A binder for this site on bovine Pin1 (peptidyl-prolyl cis-trans isomerase NIMA-interacting 1) faces a mixed chemical problem. Positively charged side chains lie near polar loops and hydrophobic residues, and any polar group buried there needs a partner to replace the water it loses. All structures and outcomes described here were computed from models of the complex, not measured.

Target sequence: MADEEKLPPGWEKRMSRSSGRVYYFNHITNASQWERPSGNSSGSGKNGQGEPTRVRCSHLLVKHSQSRRPSSWRQEKITRTKEEALELINGYIQKIKSGEEDFESLASQFSDCSSAKARGDLGAFSRGQMQKPFEDASFALRTGEMSGPVFTDSGIHIILRTE

Starting minibinder sequence: QERFMEIFRRERKEAKSPENFVGGFLAELGGEIKEIFRKLGLEMPESAKEYIELILKHEKEWDELFKELNQ

The predicted pose of the binder on its target:
């Protein structure tokens, strides 16, 4: 019997309003899932130095009219609302989670970032290089994990950590 | 078509910090930025200030290469 039960950084237990089922939500990445996230219980005695110094991520960006620069390779003037952008992001997340579409395909077609030409790949980066919400989400993801909607001054992102 | 350095100077003037400014560029124009650094033979910077310094040092090349990548 464990005296202490810890979730990985950012994770918390929640109750689904529609089903009444327990699920898990990460307030740093905005990811949610039914399964308890596997994590680093405190059995190793580490002092919080477990995160990598660099990560590699891909992302899908949906801009909106309130983005700092509401223009992209897809559209000279982006007029969709922030709410409409969130709806698009949520739709893409559902298609990826269901297996209907893969992340790289959606990023190539629909991301407002020019990394769409590289299937969303931004390459590797360290802390101190990206907008803070993007950075925090990227470093809280484990390799292969995908974020929920992440909000920055650029728009709304889905982030996939690839390394 | 707007030149890269026009966008850069405008966004820099309006930004709240070097990190906010550079992070936005990486999150929106990361494909071009990565490719231009590669074409110039420069390693990717490790700080926002270094990004700014290197971009300002190579302004003409940035405008030329950015135009080329967006044709």
């Amino acid at each position: 019997m464990a005296d202490e039960e810890k979730l990985p950084p950012g994770w918390e237990k929640r109750m689904s309003r529609s089903s009444g089922r327990v699920y898990y939500f990460n307030h740093i990445t905005n990811a949610s899932q039914w399964e308890r996230p596997s994590g680093n219980s405190s059995g190793s005695g580490k002092n919080g130095q477990g995160e990598p110094t660099r990560v590699r991520c891909s992302h899908l960006l949906v801009k909106h009219s309130q983005s700092r620069r509401p223009s992209s390779w897809r559209q000279e003037k982006i007029t969709r609302t922030k709410e409409e952008a969130l709806e698009l992001i949520n739709g893409y997340i559902q298609k990826i989670k269901s297996g209907e579409e893969d992340f790289e395909s959606l990023a190539s077609q629909f991301s407002d970032c020019s990394s769409a030409k590289a299937r969303g790949d931004l390459g590797a980066f360290s802390r101190g290089q990206m907008q803070k919400p993007f950075e925090d989400a990227s470093f809280a993801l484990r390799t292969g994990e995908m974020s929920g909607p992440v909000f920055t001054d650029s728009g709304i992102h889905i982030i996939l950590r690839t390394e | 078509q707007e030149r890269f350095m026009e966008i850069f100077r405008r966004e820099r003037k309006e930004a709240k910090s070097p990190e906010n400014f550079v992070g936005g560029f990486l999150a929106e124009l990361g494909g071009e930025i990565k490719e231009i650094f590669r074409k110039l033979g420069l390693e990717m910077p490790e700080s926002a200030k270094e990004y700014i310094e290197l971009i300002l040092k190579h302004e003409k090349e940035w405008d030329e290469l950015f135009k080329e990548l967006n044709q």

In the 71-residue starting design, helix 2 supplied most of the interface. Its Glu28 formed salt bridges with the target's Lys63, Arg68 and Arg69, its Leu26 rested against target Gln129 and Met130, and its backbone hydrogen-bonded to target Ser114. Each round modified the current lead, meaning the best design so far.

## Round 1: V22T and E32Q

Predicted affinity fell with V22T and E32Q, so the starting design remained the lead. In helix 2, Val22 had grazed target Gln129, while Glu32 had hydrogen-bonded to target Ser114. The variant could not be placed reliably on the target, and neither replacement could be blamed individually.

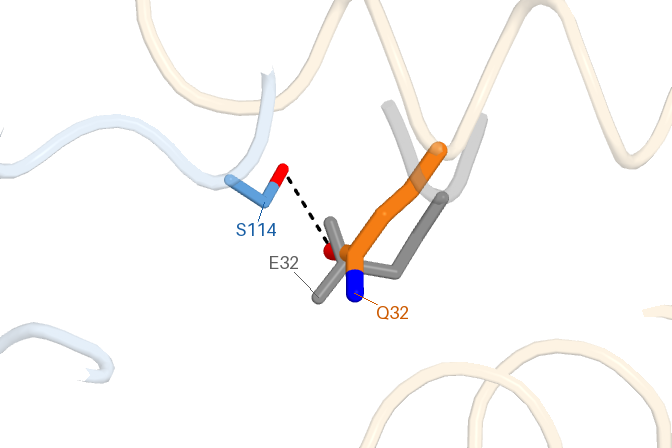
E32Q is shown near target Ser114, with the old side chain gray, the new one orange and target residues blue. Only one of the repeated predictions is pictured each time, with dashes for its possible hydrogen bonds; a bond that most other predictions lack is treated as absent in the text.

## Round 2: M44K

M44K left predicted affinity essentially unchanged and was not kept. Met44, in a binder loop, had made no lasting contact, whereas lysine hydrogen-bonded to the backbone of target Leu122 and Ala124. Elsewhere, binder Glu28 lost its salt bridge with target Arg69, which may have offset the gains.

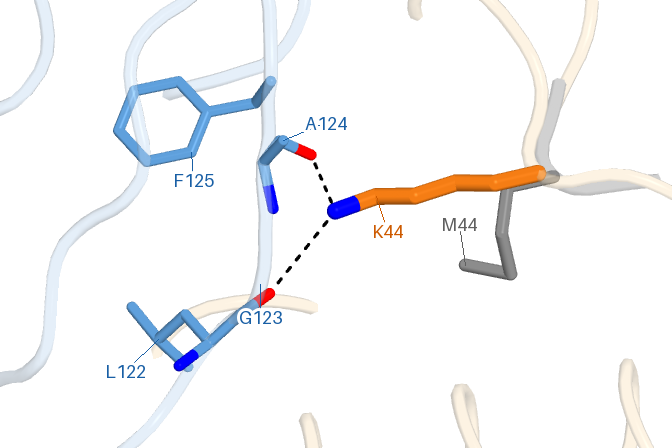
M44K is shown with target Leu122, Gly123, Ala124 and Phe125.

## Round 3: E32D and K34R

Together, E32D and K34R in helix 2 were predicted to stabilize the complex greatly, and both entered the lead. Asp32 sat against target Ser114, bonded to it through the backbone, and formed a salt bridge with target Lys117 that glutamate had lacked. Arg34 kept lysine's salt bridge with target Asp121, still near the like charge of target Arg56, and added packing against target Leu122.

The shorter acid may have positioned its charge better, and arginine offers a broader packing surface, but their contributions were not separated.

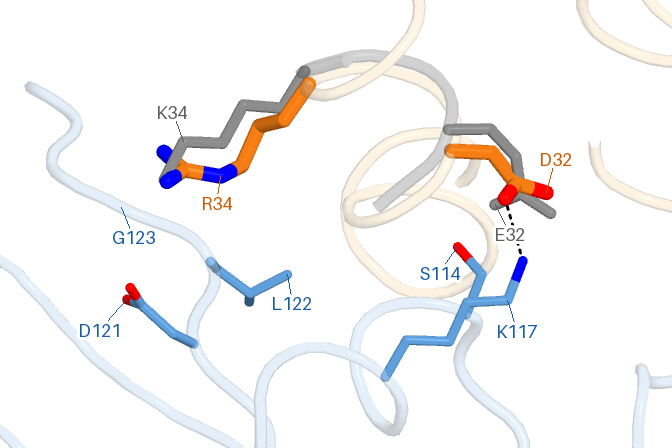
K34R and E32D appear with target Ser114, Lys117, Asp121, Leu122 and Gly123.

## Round 4: G23S and D32H

The pair G23S and D32H was computed to be highly unfavorable and was dropped. No dependable bound arrangement emerged. Binder Gly23 had shared a backbone hydrogen bond with target Gln129, a close approach that a side chain might obstruct. Histidine removed the negative charge that had paired with target Lys117, so either replacement could have been responsible.

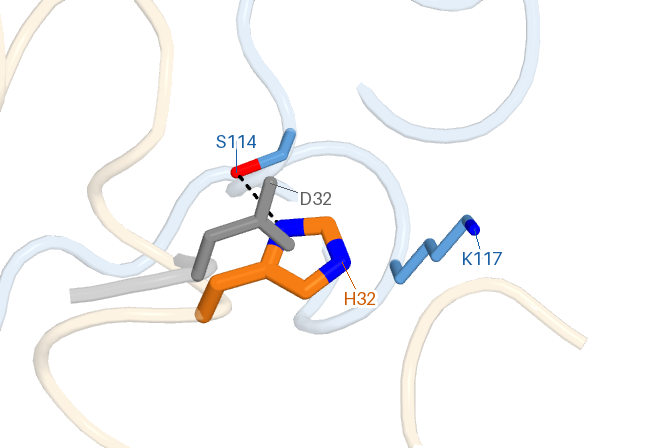
D32H is shown beside target Ser114 and Lys117.

## Round 5: E46K

With E46K, predicted affinity rose, and the replacement was carried forward. Glu46, in the binder's loop, had only brushed target Arg54 and Gln129. Lysine put a positive charge near that same arginine, which would ordinarily be repulsive. The contacts did not explain this improvement.

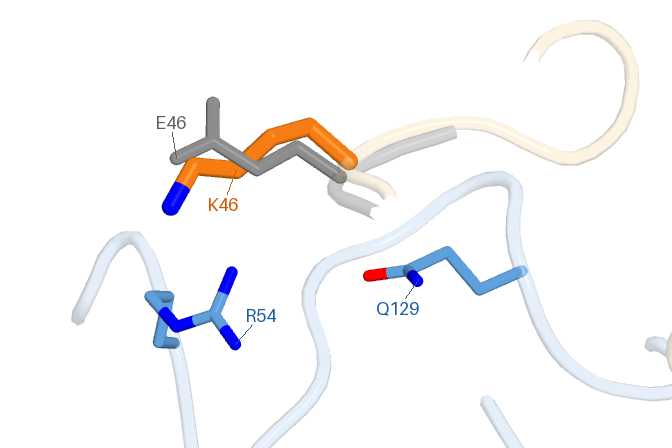
E46K appears with target Arg54 and Gln129.

## Round 6: G23H

G23H was predicted to impair binding severely, and the current lead stood. Gly23 in helix 2 had lightly touched target Gln129, Met130 and Gln131, while the histidine variant had no credible placement. Glycine lets a helix approach another surface closely, so the ring probably lacked room. Crowding would also fit the earlier variant containing serine here.

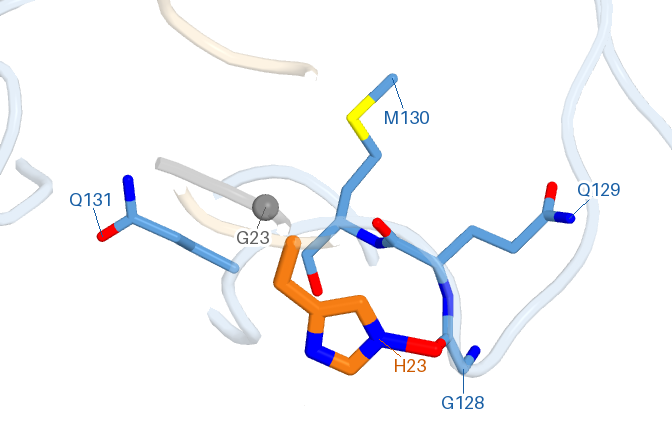
G23H is shown with target Gly128, Gln129, Met130 and Gln131.

## Round 7: G30Q and R34F

Combining G30Q with R34F was expected to reduce affinity sharply, and neither was retained. Binder Gly30 had skimmed target Cys113, Ser114 and Leu122, where glutamine may have been too bulky. Phenylalanine could not reproduce the salt bridge from binder Arg34 to target Asp121. Without a trustworthy model of the complex, both explanations remained open.

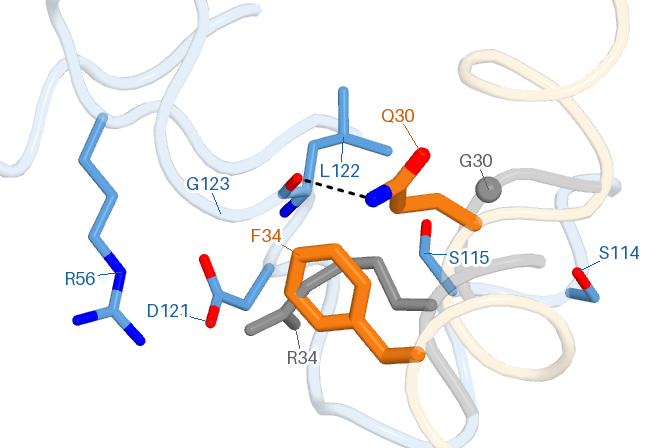
R34F and G30Q appear among target Arg56, Ser114, Ser115, Asp121, Leu122 and Gly123.

## Round 8: G24N and K46E

G24N with K46E was computed to be roughly neutral, leaving the lead unchanged. Gly24 in helix 2 had made only glancing contacts, whereas asparagine lay against target Arg68 and hydrogen-bonded to target Gln131. Binder Glu46 resumed its light touch on target Arg54 and Gln129. Because K46E undid an earlier predicted gain, opposing effects may have cancelled.

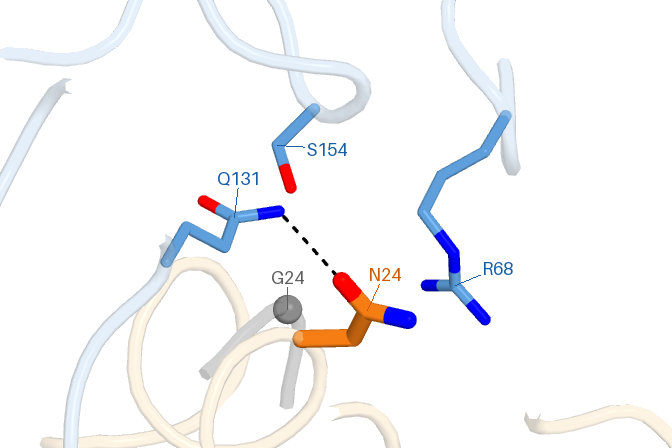
G24N is shown with target Arg68, Gln131 and Ser154.

## Round 9: M44K

On the current lead, M44K was predicted to destabilize the complex and was set aside. Unlike methionine, lysine bonded to the backbone of target Ala124. However, binder Arg34 lost its packing against target Leu122, and binder Pro45 lost its backbone hydrogen bond to target Gln129. Having been neutral in round 2, this replacement appeared to depend on the surrounding sequence.

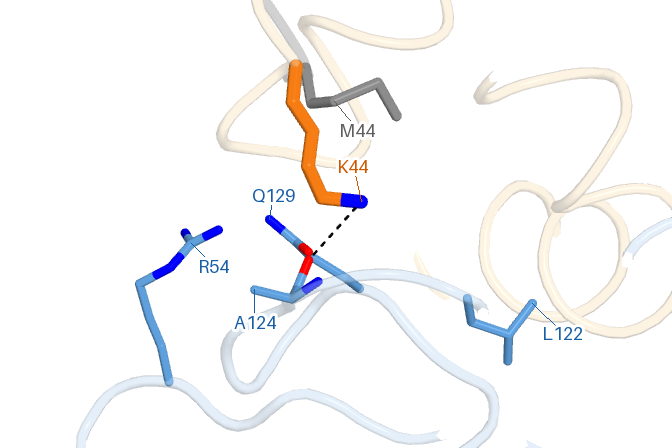
M44K appears with target Arg54, Leu122, Ala124 and Gln129.

## Round 10: L69H

Predicted affinity fell after L69H, so leucine stayed. In helix 3, the backbone of Leu69 had hydrogen-bonded to target Lys117, which histidine hardly reached. Binder Asp32 also traded packing against target Ser114 for a hydrogen bond, and binder Glu28 lost its salt bridge with target Arg69. Leucine may have helped hold the helices in position.

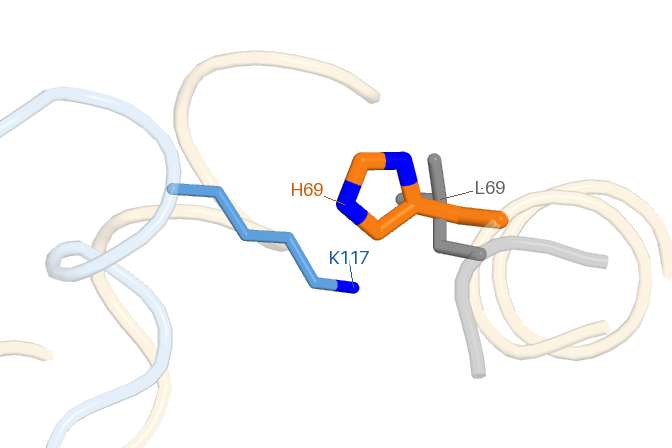
L69H is shown beside target Lys117.

## Round 11: G24N

G24N alone was expected to enhance affinity, and it joined the lead. Where glycine had offered little, asparagine again rested against target Arg68 and hydrogen-bonded to target Gln131. An amide suits such polar neighbors, and these gains apparently outweighed losses that included the backbone bond from binder Ala27 to target His59. The result supported the idea that K46E had masked a benefit in round 8.

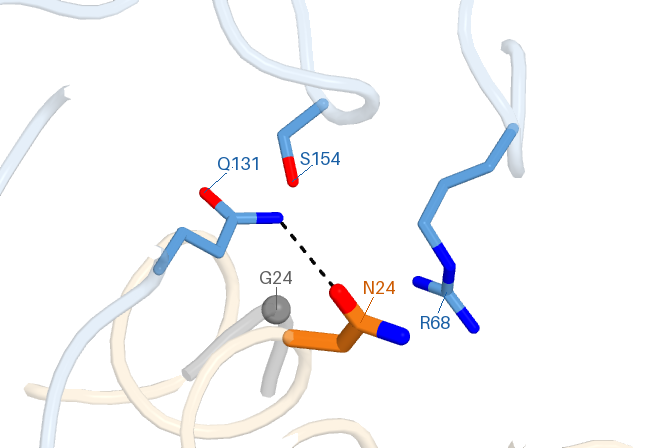
G24N appears alongside target Arg68, Gln131 and Ser154.

## Round 12: N24Q

N24Q made no appreciable difference to predicted affinity, and the lead kept Asn24. Glutamine, longer by one methylene, still packed against target Arg68 but hydrogen-bonded to it instead of target Gln131. Binder Ala27 regained its bond to target His59, while binder Glu28 lost its salt bridge with target Arg68. The exchanges seemed to balance.

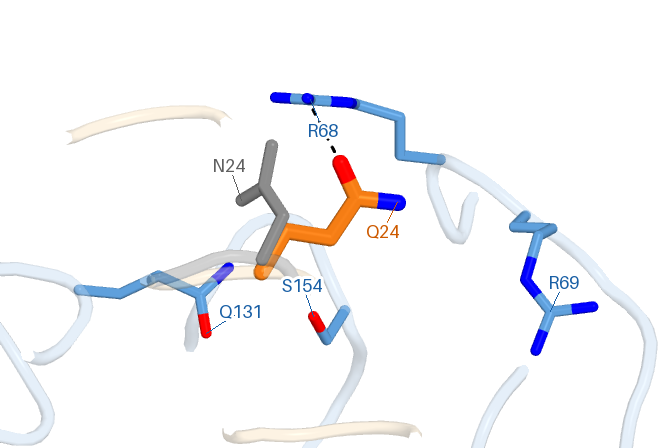
N24Q is shown with target Arg68, Arg69, Gln131 and Ser154.

## Round 13: E19T

E19T was computed to be slightly unfavorable and was not adopted. Glu19 in helix 2 had just reached target Gly128, and threonine made similarly faint contact with target Gly128 and Gln129. These marginal contacts offered no clear reason for the small decline.

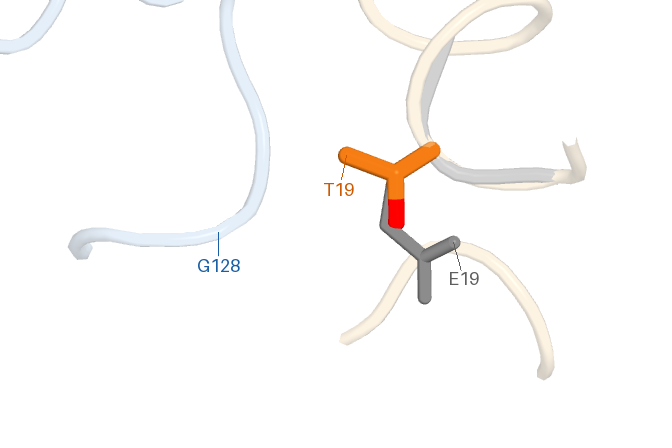
E19T appears next to target Gly128.

## Round 14: R34I

R34I was predicted to impair binding slightly, so the lead retained arginine. Isoleucine gave up the salt bridge with target Asp121 and the contact with target Gly123, and leaned on target Leu122. Hydrophobic packing, along with relief from repulsion by target Arg56, may have repaid much of the loss.

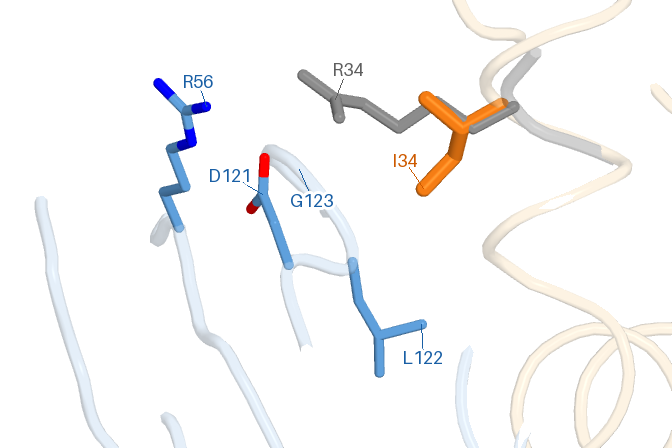
R34I is shown with target Arg56, Asp121, Leu122 and Gly123.

## Round 15: G31A and R34Q

With G31A and R34Q, predicted affinity fell steeply, and both were discarded. The variant had no reliable bound geometry. Binder Gly31 had made a backbone hydrogen bond to target Ser114, and binder Arg34 had paired with target Asp121. Since losing that pairing cost little in round 14, crowding by alanine's methyl group seemed the likelier cause, although G31A was never tested alone.

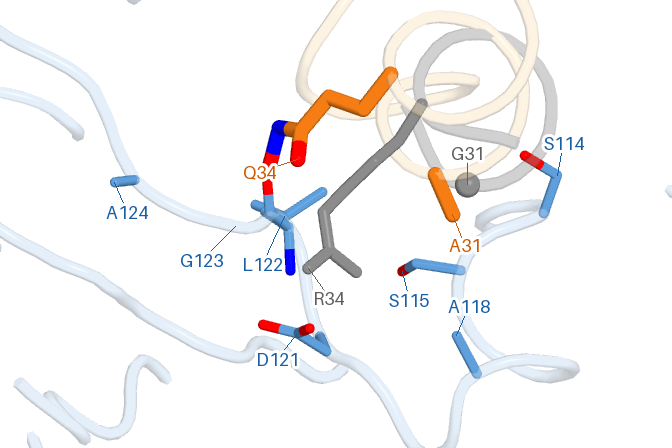
R34Q and G31A appear with target Ser114, Ser115, Ala118, Asp121, Leu122, Gly123 and Ala124.

## The resulting design

The best design overall came from round 11. It carried G24N, E32D, K34R and E46K, had a confidently modelled interface, and was predicted to bind far better than the start.

Final sequence: QERFMEIFRRERKEAKSPENFVGNFLAELGGDIREIFRKLGLEMPKSAKEYIELILKHEKEWDELFKELNQ

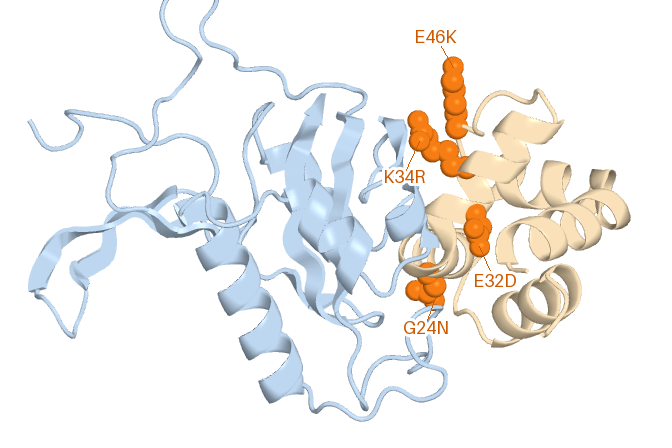
The whole final complex is shown with the target pale blue, the binder pale orange and side chains that differ from the start as orange spheres.

## What this target wants

The predictions favored a closely seated helix 2, with its backbone bonded to target Ser114 and its acids facing basic residues. Binder Glu28 paired with target Lys63 and Arg68, while hydrophobic binder Leu26 covered target Met130, though neither position was varied. Binder Asp32 and Arg34, favored as a pair, met target Lys117 and Asp121 respectively. Binder position 24 preferred an amide beside target Arg68, with asparagine and glutamine about equal. Outside that helix, the models favored leucine over histidine at binder position 69 and, for unclear reasons, lysine over glutamate at 46.

The predictions argued against bulk at binder Gly23 and, less certainly because the replacements were paired, at Gly30 and Gly31. They also discouraged lysine at binder position 44 and, mildly, threonine at 19. Both variants lacking an acid at binder position 32 had lower predicted affinity, although each carried another replacement. Overall, the models favored keeping the helix's closest approaches small and placing charged or amide side chains where the target offered partners.